The starting design was a 119-residue nanobody against NifW, the nitrogenase-stabilizing/protective protein from Exiguobacterium.

Target sequence: MDKSYFEGHEALIADVYRSFTRQFHALPTHRRTKRQLRNLAFSVIRQARPTYEERTVLYAYFAEFFRAVEEGQDEEIAFYKQIAQ

Starting design: EVQLVESGGGLVQPGGSLTLSCAASGSTFSDYDFAWYRQAPGKKRELVAGIDDDGSTFYMDSVKGRFTISRDNAKNSVYLQMNSLRAEDTAVYYCAAFDPDRRDFLFYWGQGTLVTVSS

In silico complex, binder last:
């Protein structure tokens, strides 16, 4: 993914990622499965009531974040978390 | 997995037309939404137009009325008809496949095709 795609959307990503993180930590540990993380990301994106463009940006962000997590790419994981700060 | 290959880019004069094609390979083409994006030199990649699995379309204001997105599920292809081209349309155009209404978070990009609008 071209990292420049997220430029200009950092505030949007940060707001949604914060909601995602808050709700994730409210889950019991045994409910923190890959499927549940994706269900949660989908839910928080919808809660933000995004425009069409905002939805595609948020979807792409979480797609790349989840790919980095599944592949164990610690530097990419750190990068995507930094965008969301 | 879906692979996307764009074609049809080239050099065209202002006011001209081009048709871009995006050939998709892999299973379940009819299940995906598709979009065209573009990236001009020194600028971020931006959404241009989208088409969902039922054929509903979306256009950014800057291209509305000039560009038409379409899909042909029998040919596993997505098209962008670009009319009344302007210098500001110069960019690398990318096809993307995804379904933002589903929870799989599968998102695929093509490699891009260059469109240059110049005298």
């Amino acid at each position: 993914m071209d990292k420049s795609y997220f430029e200009g959307h950092e505030a949007l990503i940060a707001d949604v990622y914060r909601s995602f993180t808050r709700q994730f930590h409210a889950l019991p540990t045994h409910r923190r499965t890959k499927r549940q993380l994706r269900n949660l990301a989908f839910s928080v994106i919808r809660q933000a009531r995004p425009t069409y463009e905002e939805r595609t940006v948020l979807y792409a962000y979480f797609a790349e974040f989840f790919r980095a997590v599944e592949e164990g790419q610690d530097e990419e994981i750190a990068f995507y978390k930094q965008i969301a700060q | 997995e879906v692979q996307l290959v764009e074609s049809g880019g080239g050099l065209v004069q202002p006011g001209g037309s081009l048709t871009l094609s995006c050939a998709a390979s892999g299973s379940t083409f009819s299940d995906y939404d598709f979009a065209w994006y573009r990236q001009a030199p020194g600028k971020k990649r931006e959404l241009v137009a989208g088409i969902d699995d039922d054929g509903s379309t979306f256009y950014m204001d800057s291209v509305k009325g000039r560009f038409t997105i379409s899909r042909d599920n029998a040919k596993n292809s997505v098209y962008l008809q670009m009319n009344s081209l302007r210098a500001e349309d110069t960019a690398v155009y990318y096809c993307a496949a995804f379904d933002p209404d589903r929870r799989d978070f599968l998102f695929y990009w093509g490699q891009g095709t260059l469109v240059t609008v110049s005298s």

Numbering is sequential along each chain, not by an antibody scheme. All structures and outcomes here were computed, with no assay behind them.

The binder's CDR3 lay across the target's helices, with Phe105 among target Arg38, Ala41, Phe42, Ile45, Tyr59, Phe62, Ala63 and Phe66, and Asp101 in a salt bridge with target Arg55. Phe58 of CDR2 and framework Leu47 rested against target Tyr52. Framework Tyr37, Gln39, Lys44, Arg45 and Trp109 met the target's N-terminal stretch.

## Step 1: D104I

According to the model, D104I likely diminished binding. Asp104 in CDR3 had only grazed target Arg38 and Tyr59, yet the isoleucine variant could not be placed confidently. A branched, hydrophobic side chain may suit this loop poorly.

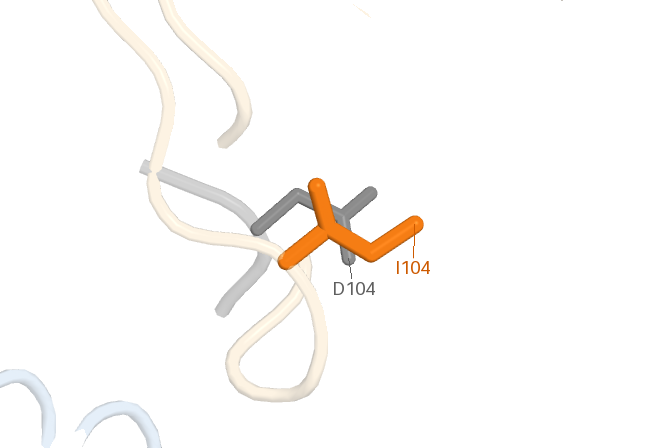
D104I, with the old side chain gray and the new one orange; target residues, blue in close-ups, were too distant to draw. Only one of the repeated predictions is pictured each time, with dashes for its possible hydrogen bonds; the text follows the consensus of the predictions, so the two can differ.

## Step 2: R103P

The prediction placed R103P below the baseline. Arg103 in CDR3 had lain against target Asn39 and Phe42, and no reliable pose emerged with proline. Losing the long side chain or constraining the backbone could each have been responsible.

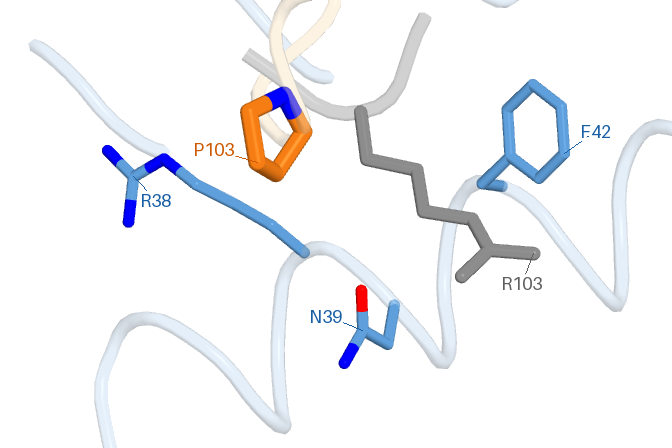
R103P laid onto the earlier pose, with target Arg38, Asn39 and Phe42.

## Step 3: D99W

With D99W, predicted binding worsened. The backbone of CDR3's Asp99 had hydrogen-bonded to target Tyr59, whereas the variant's placement was uncertain. Tryptophan was perhaps too bulky for the loop to keep its shape.

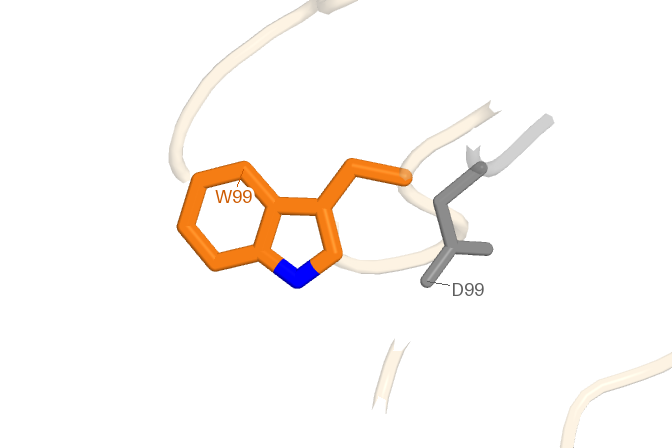
D99W, with no target residue near enough to draw.

## Step 4: R102F

The model suggested that R102F weakened binding. Arg102 in CDR3 had only brushed target Phe42 and Tyr59. A phenyl ring could in principle stack on either, but the variant found no dependable pose.

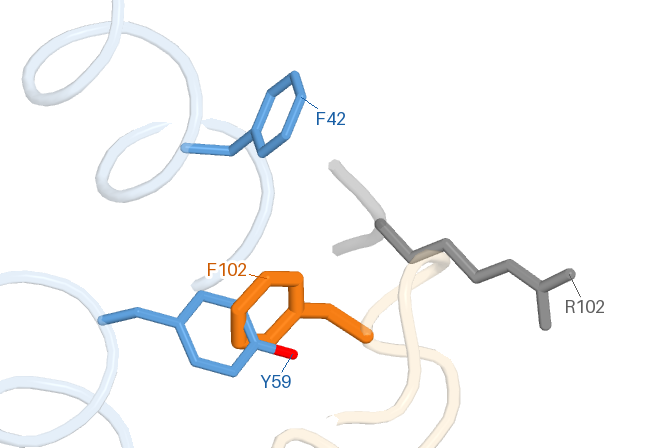
R102F laid onto the earlier pose, with target Phe42 and Tyr59.

## Step 5: R102Y

R102Y ranked below the baseline in the prediction. Tyrosine, despite its hydroxyl, also left the pose unresolved. Arginine's light contacts explained neither result, though its charge or flexibility may have mattered.

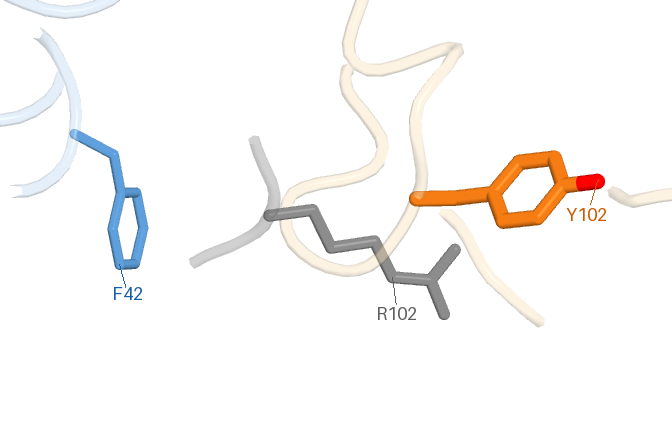
R102Y laid onto the earlier pose, with target Phe42.

## Step 6: F105Y

For F105Y, modelled binding declined. Binder Phe105 had filled a largely hydrophobic pocket, its backbone bonded to target Tyr59, and the variant could not be positioned with confidence. The added hydroxyl probably lacked room or a polar partner there.

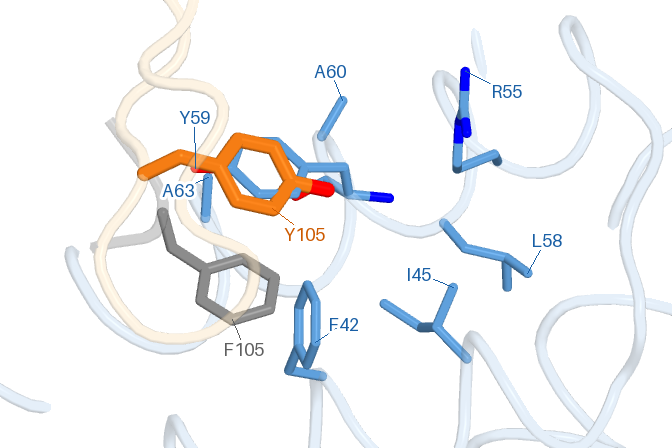
F105Y laid onto the earlier pose, with nearby target residues including Phe42, Ile45, Tyr59 and Ala63.

## Step 7: F58H

By the model's account, F58H likely enhanced binding greatly, and it became the baseline. Histidine sat against target Tyr52 as phenylalanine had, while CDR3 contacts shifted. Binder Asp99 gained a hydrogen bond to target Tyr59, and target Arg35 engaged the binder's Arg103 backbone and formed a salt bridge with its Asp104. Binder Pro100 stopped packing against target Arg55. A smaller, more polar ring may have let the binder settle better, though the local contact alone did not explain the gain.

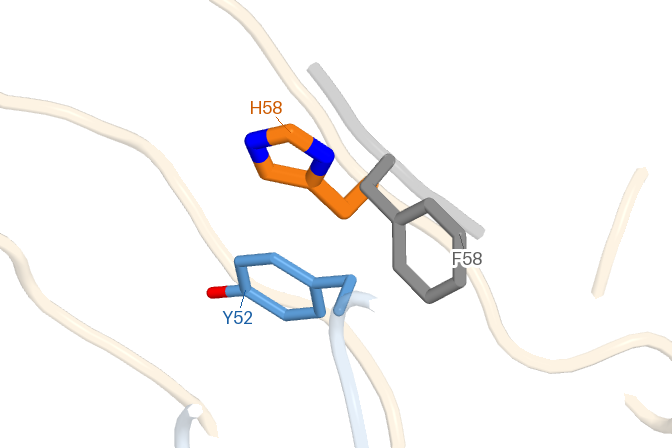
F58H beside target Tyr52.

## Step 8: F105M

The prediction put F105M far below the baseline. Methionine stayed in the pocket but lost contact with target Ile45 and Phe66, along with the backbone bond to target Tyr59. Binder Asp99 and Arg103 also lost contacts, although binder Asp52 gained a salt bridge to target Arg55. Taken with the tyrosine result, this suggested a pocket fitted to a plain phenyl ring.

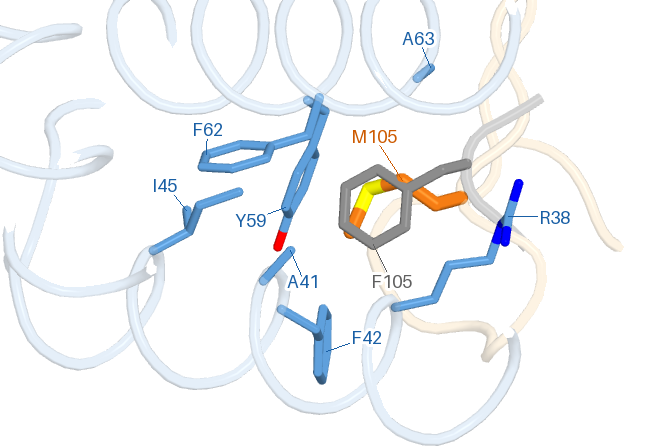
F105M among target Arg38, Ala41, Phe42, Ile45, Tyr59, Phe62 and Ala63.

## Step 9: D54S

With D54S, computed binding worsened. Neither residue at this CDR2 position touched the target steadily, and the only change was added packing of binder Arg45 against target Tyr5. The contacts did not explain the result.

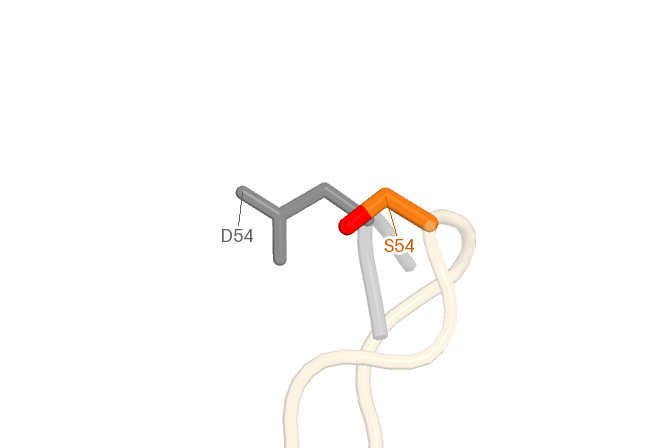
D54S, with no target residue close enough to show.

## Step 10: H58Y

The model indicated that H58Y likely diminished binding sharply. Binder His58 had rested on target Tyr52, but tyrosine gave no trustworthy pose. Both six-membered rings thus trailed histidine, suggesting that its small size or ring nitrogens mattered.

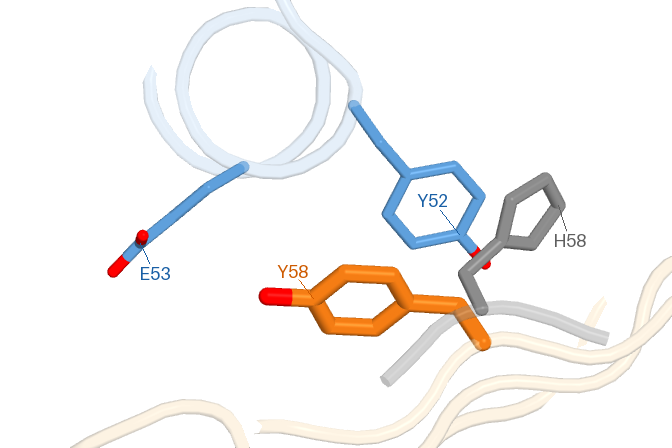
H58Y with target Tyr52 and Glu53.

## Step 11: D33G

D33G was computed to fall far below the baseline. Asp33 in CDR1 had just reached target Arg55, and glycine made no lasting contact. Binder Gln39, Arg45 and Phe98 lost interactions with target Ser4, Asp2 and Tyr59 respectively, while binder Tyr37 and Asp52 gained bonds to target Thr56 and Arg55. Such scattered changes suggested that removing the side chain altered how the whole binder sat.

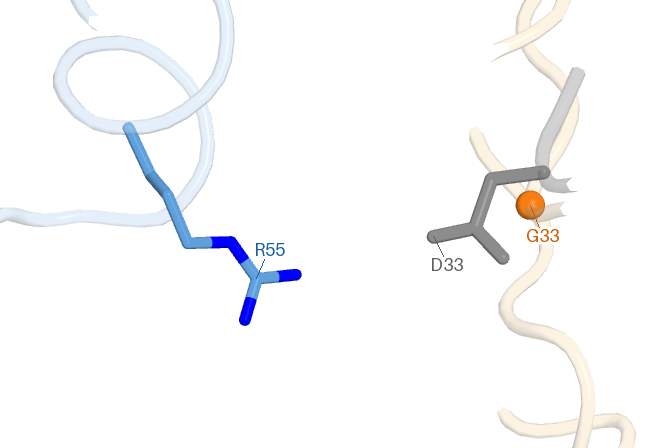
D33G near target Arg55.

## Step 12: D99E

For D99E, predicted binding weakened. Binder Asp99 had hydrogen-bonded to target Tyr59 through both backbone and side chain, whereas glutamate scarcely met it. Binder Arg103 also left target Phe42, and framework bonds to target Asp2 and Ser4 disappeared. With charge unchanged, the extra length was the probable cause.

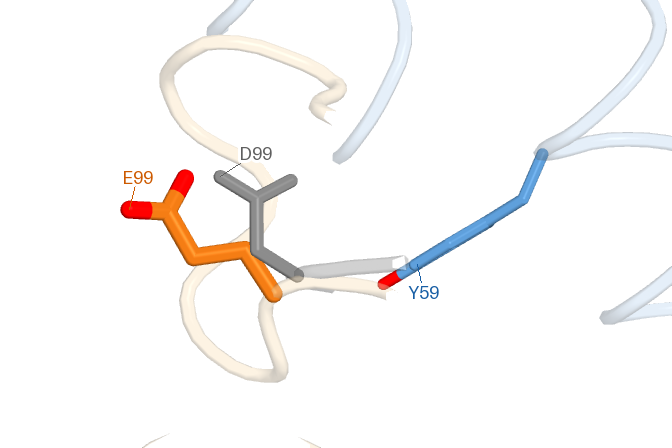
D99E near target Tyr59.

## Step 13: L106T

According to the model, L106T likely reduced binding. The backbone of CDR3's Leu106 had bonded to target Tyr59, but threonine only skimmed that residue and target Ala63. The loop also lost its bonds to target Arg35 and the side-chain bond from Asp99 to target Tyr59. Branching close to the backbone may have distorted it.

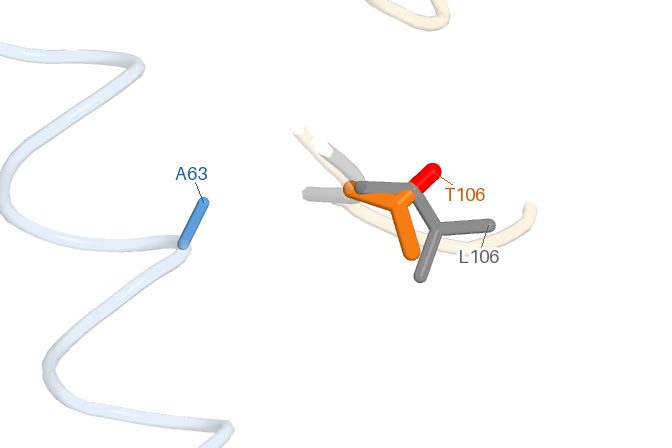
L106T near target Ala63.

## Step 14: D104N

The calculation placed D104N below the baseline. Asparagine kept the backbone bond to target Arg38 but lost the salt bridge to target Arg35, which also parted from the binder's Arg103 backbone. Since isoleucine had fared worse too, negative charge seemed useful here.

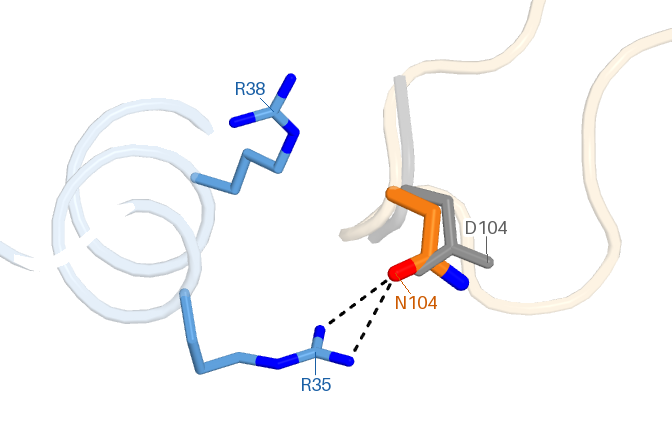
D104N with target Arg35 and Arg38.

## Step 15: D99M

With D99M, modelled binding worsened. Methionine gave up aspartate's bonds to target Tyr59 and held no steady contact. Binder Arg103, Asp104 and Phe105 lost interactions as well, consistent with a long side chain unsettling CDR3.

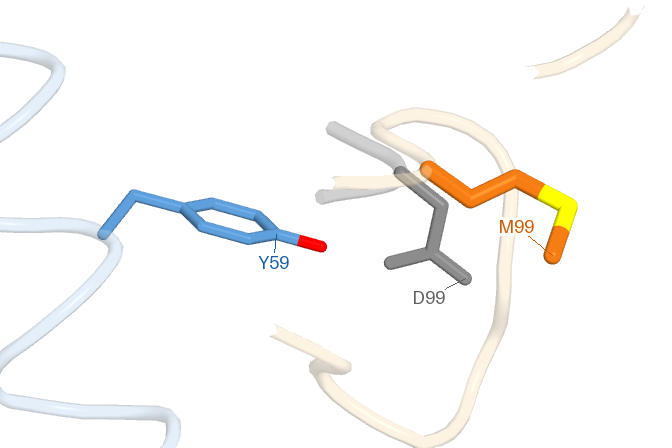
D99M near target Tyr59.

## Step 16: D99N

The model indicated that D99N likely enhanced binding greatly, and it joined F58H in the baseline. Asparagine kept only the backbone bond to target Tyr59, but binder Pro100 and Asp101 regained their packing and salt bridge with target Arg55. Binder Arg45 exchanged its salt bridge to target Asp2 for a backbone bond to target Ser4, and the loop's bonds to target Arg35 disappeared. Keeping aspartate's size without its charge may have seated the loop better against target Arg55.

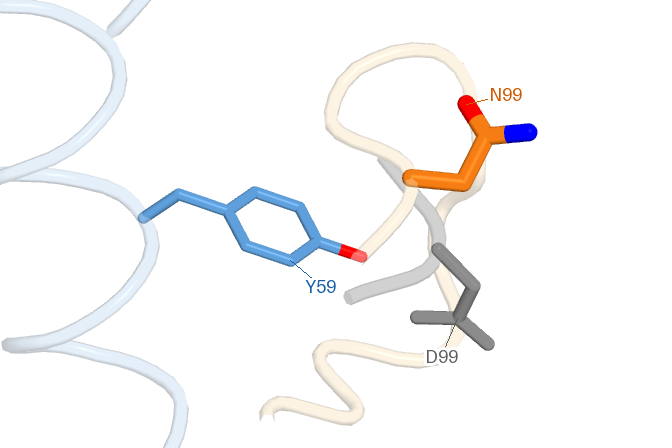
D99N beside target Tyr59.

## Step 17: D101N

The prediction put D101N about level with the baseline, and it was not carried forward. The salt bridge to target Arg55 gave way to glancing contact with that residue and target Phe42. The bridge therefore appeared dispensable, and unlikely to explain the previous gain alone.

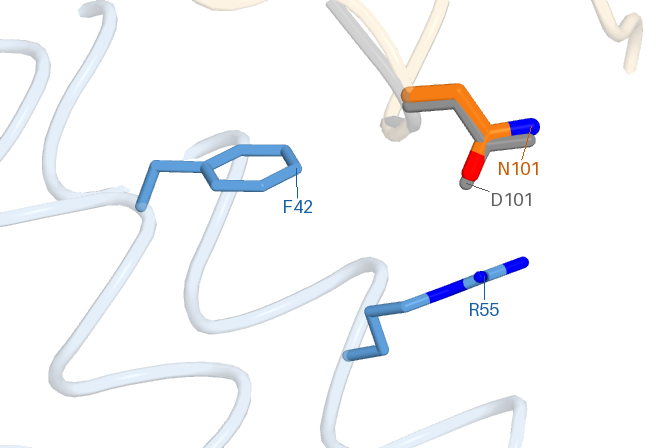
D101N with target Phe42 and Arg55.

## The final design and what the target favored

The best design was F58H/D99N, predicted to bind far better than the start, with a confidently modelled interface.

Final design: EVQLVESGGGLVQPGGSLTLSCAASGSTFSDYDFAWYRQAPGKKRELVAGIDDDGSTHYMDSVKGRFTISRDNAKNSVYLQMNSLRAEDTAVYYCAAFNPDRRDFLFYWGQGTLVTVSS

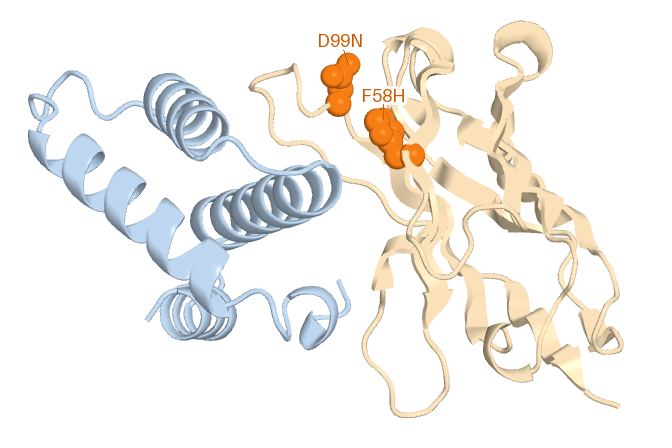
The final complex, with the target pale blue, the binder pale orange and the F58H/D99N side chains as orange spheres.

The predictions favored a CDR3 gathered around target Tyr59, with binder Phe105 filling the adjacent hydrophobic pocket, where neither tyrosine nor methionine could replace it. They preferred histidine to larger rings at binder position 58, against target Tyr52, and short, neutral asparagine at 99 to aspartate or anything longer. Framework contacts with the target's N-terminal stretch completed the interface, though those residues were never edited.

Elsewhere on the binder, the predictions favored keeping aspartate at 33, 54 and 104, arginine at 102 and 103, and leucine at 106, while 101 accepted aspartate or asparagine. They argued against aromatics at 102, proline at 103 and glycine at 33, and against assuming that a residue with little target contact is free to change.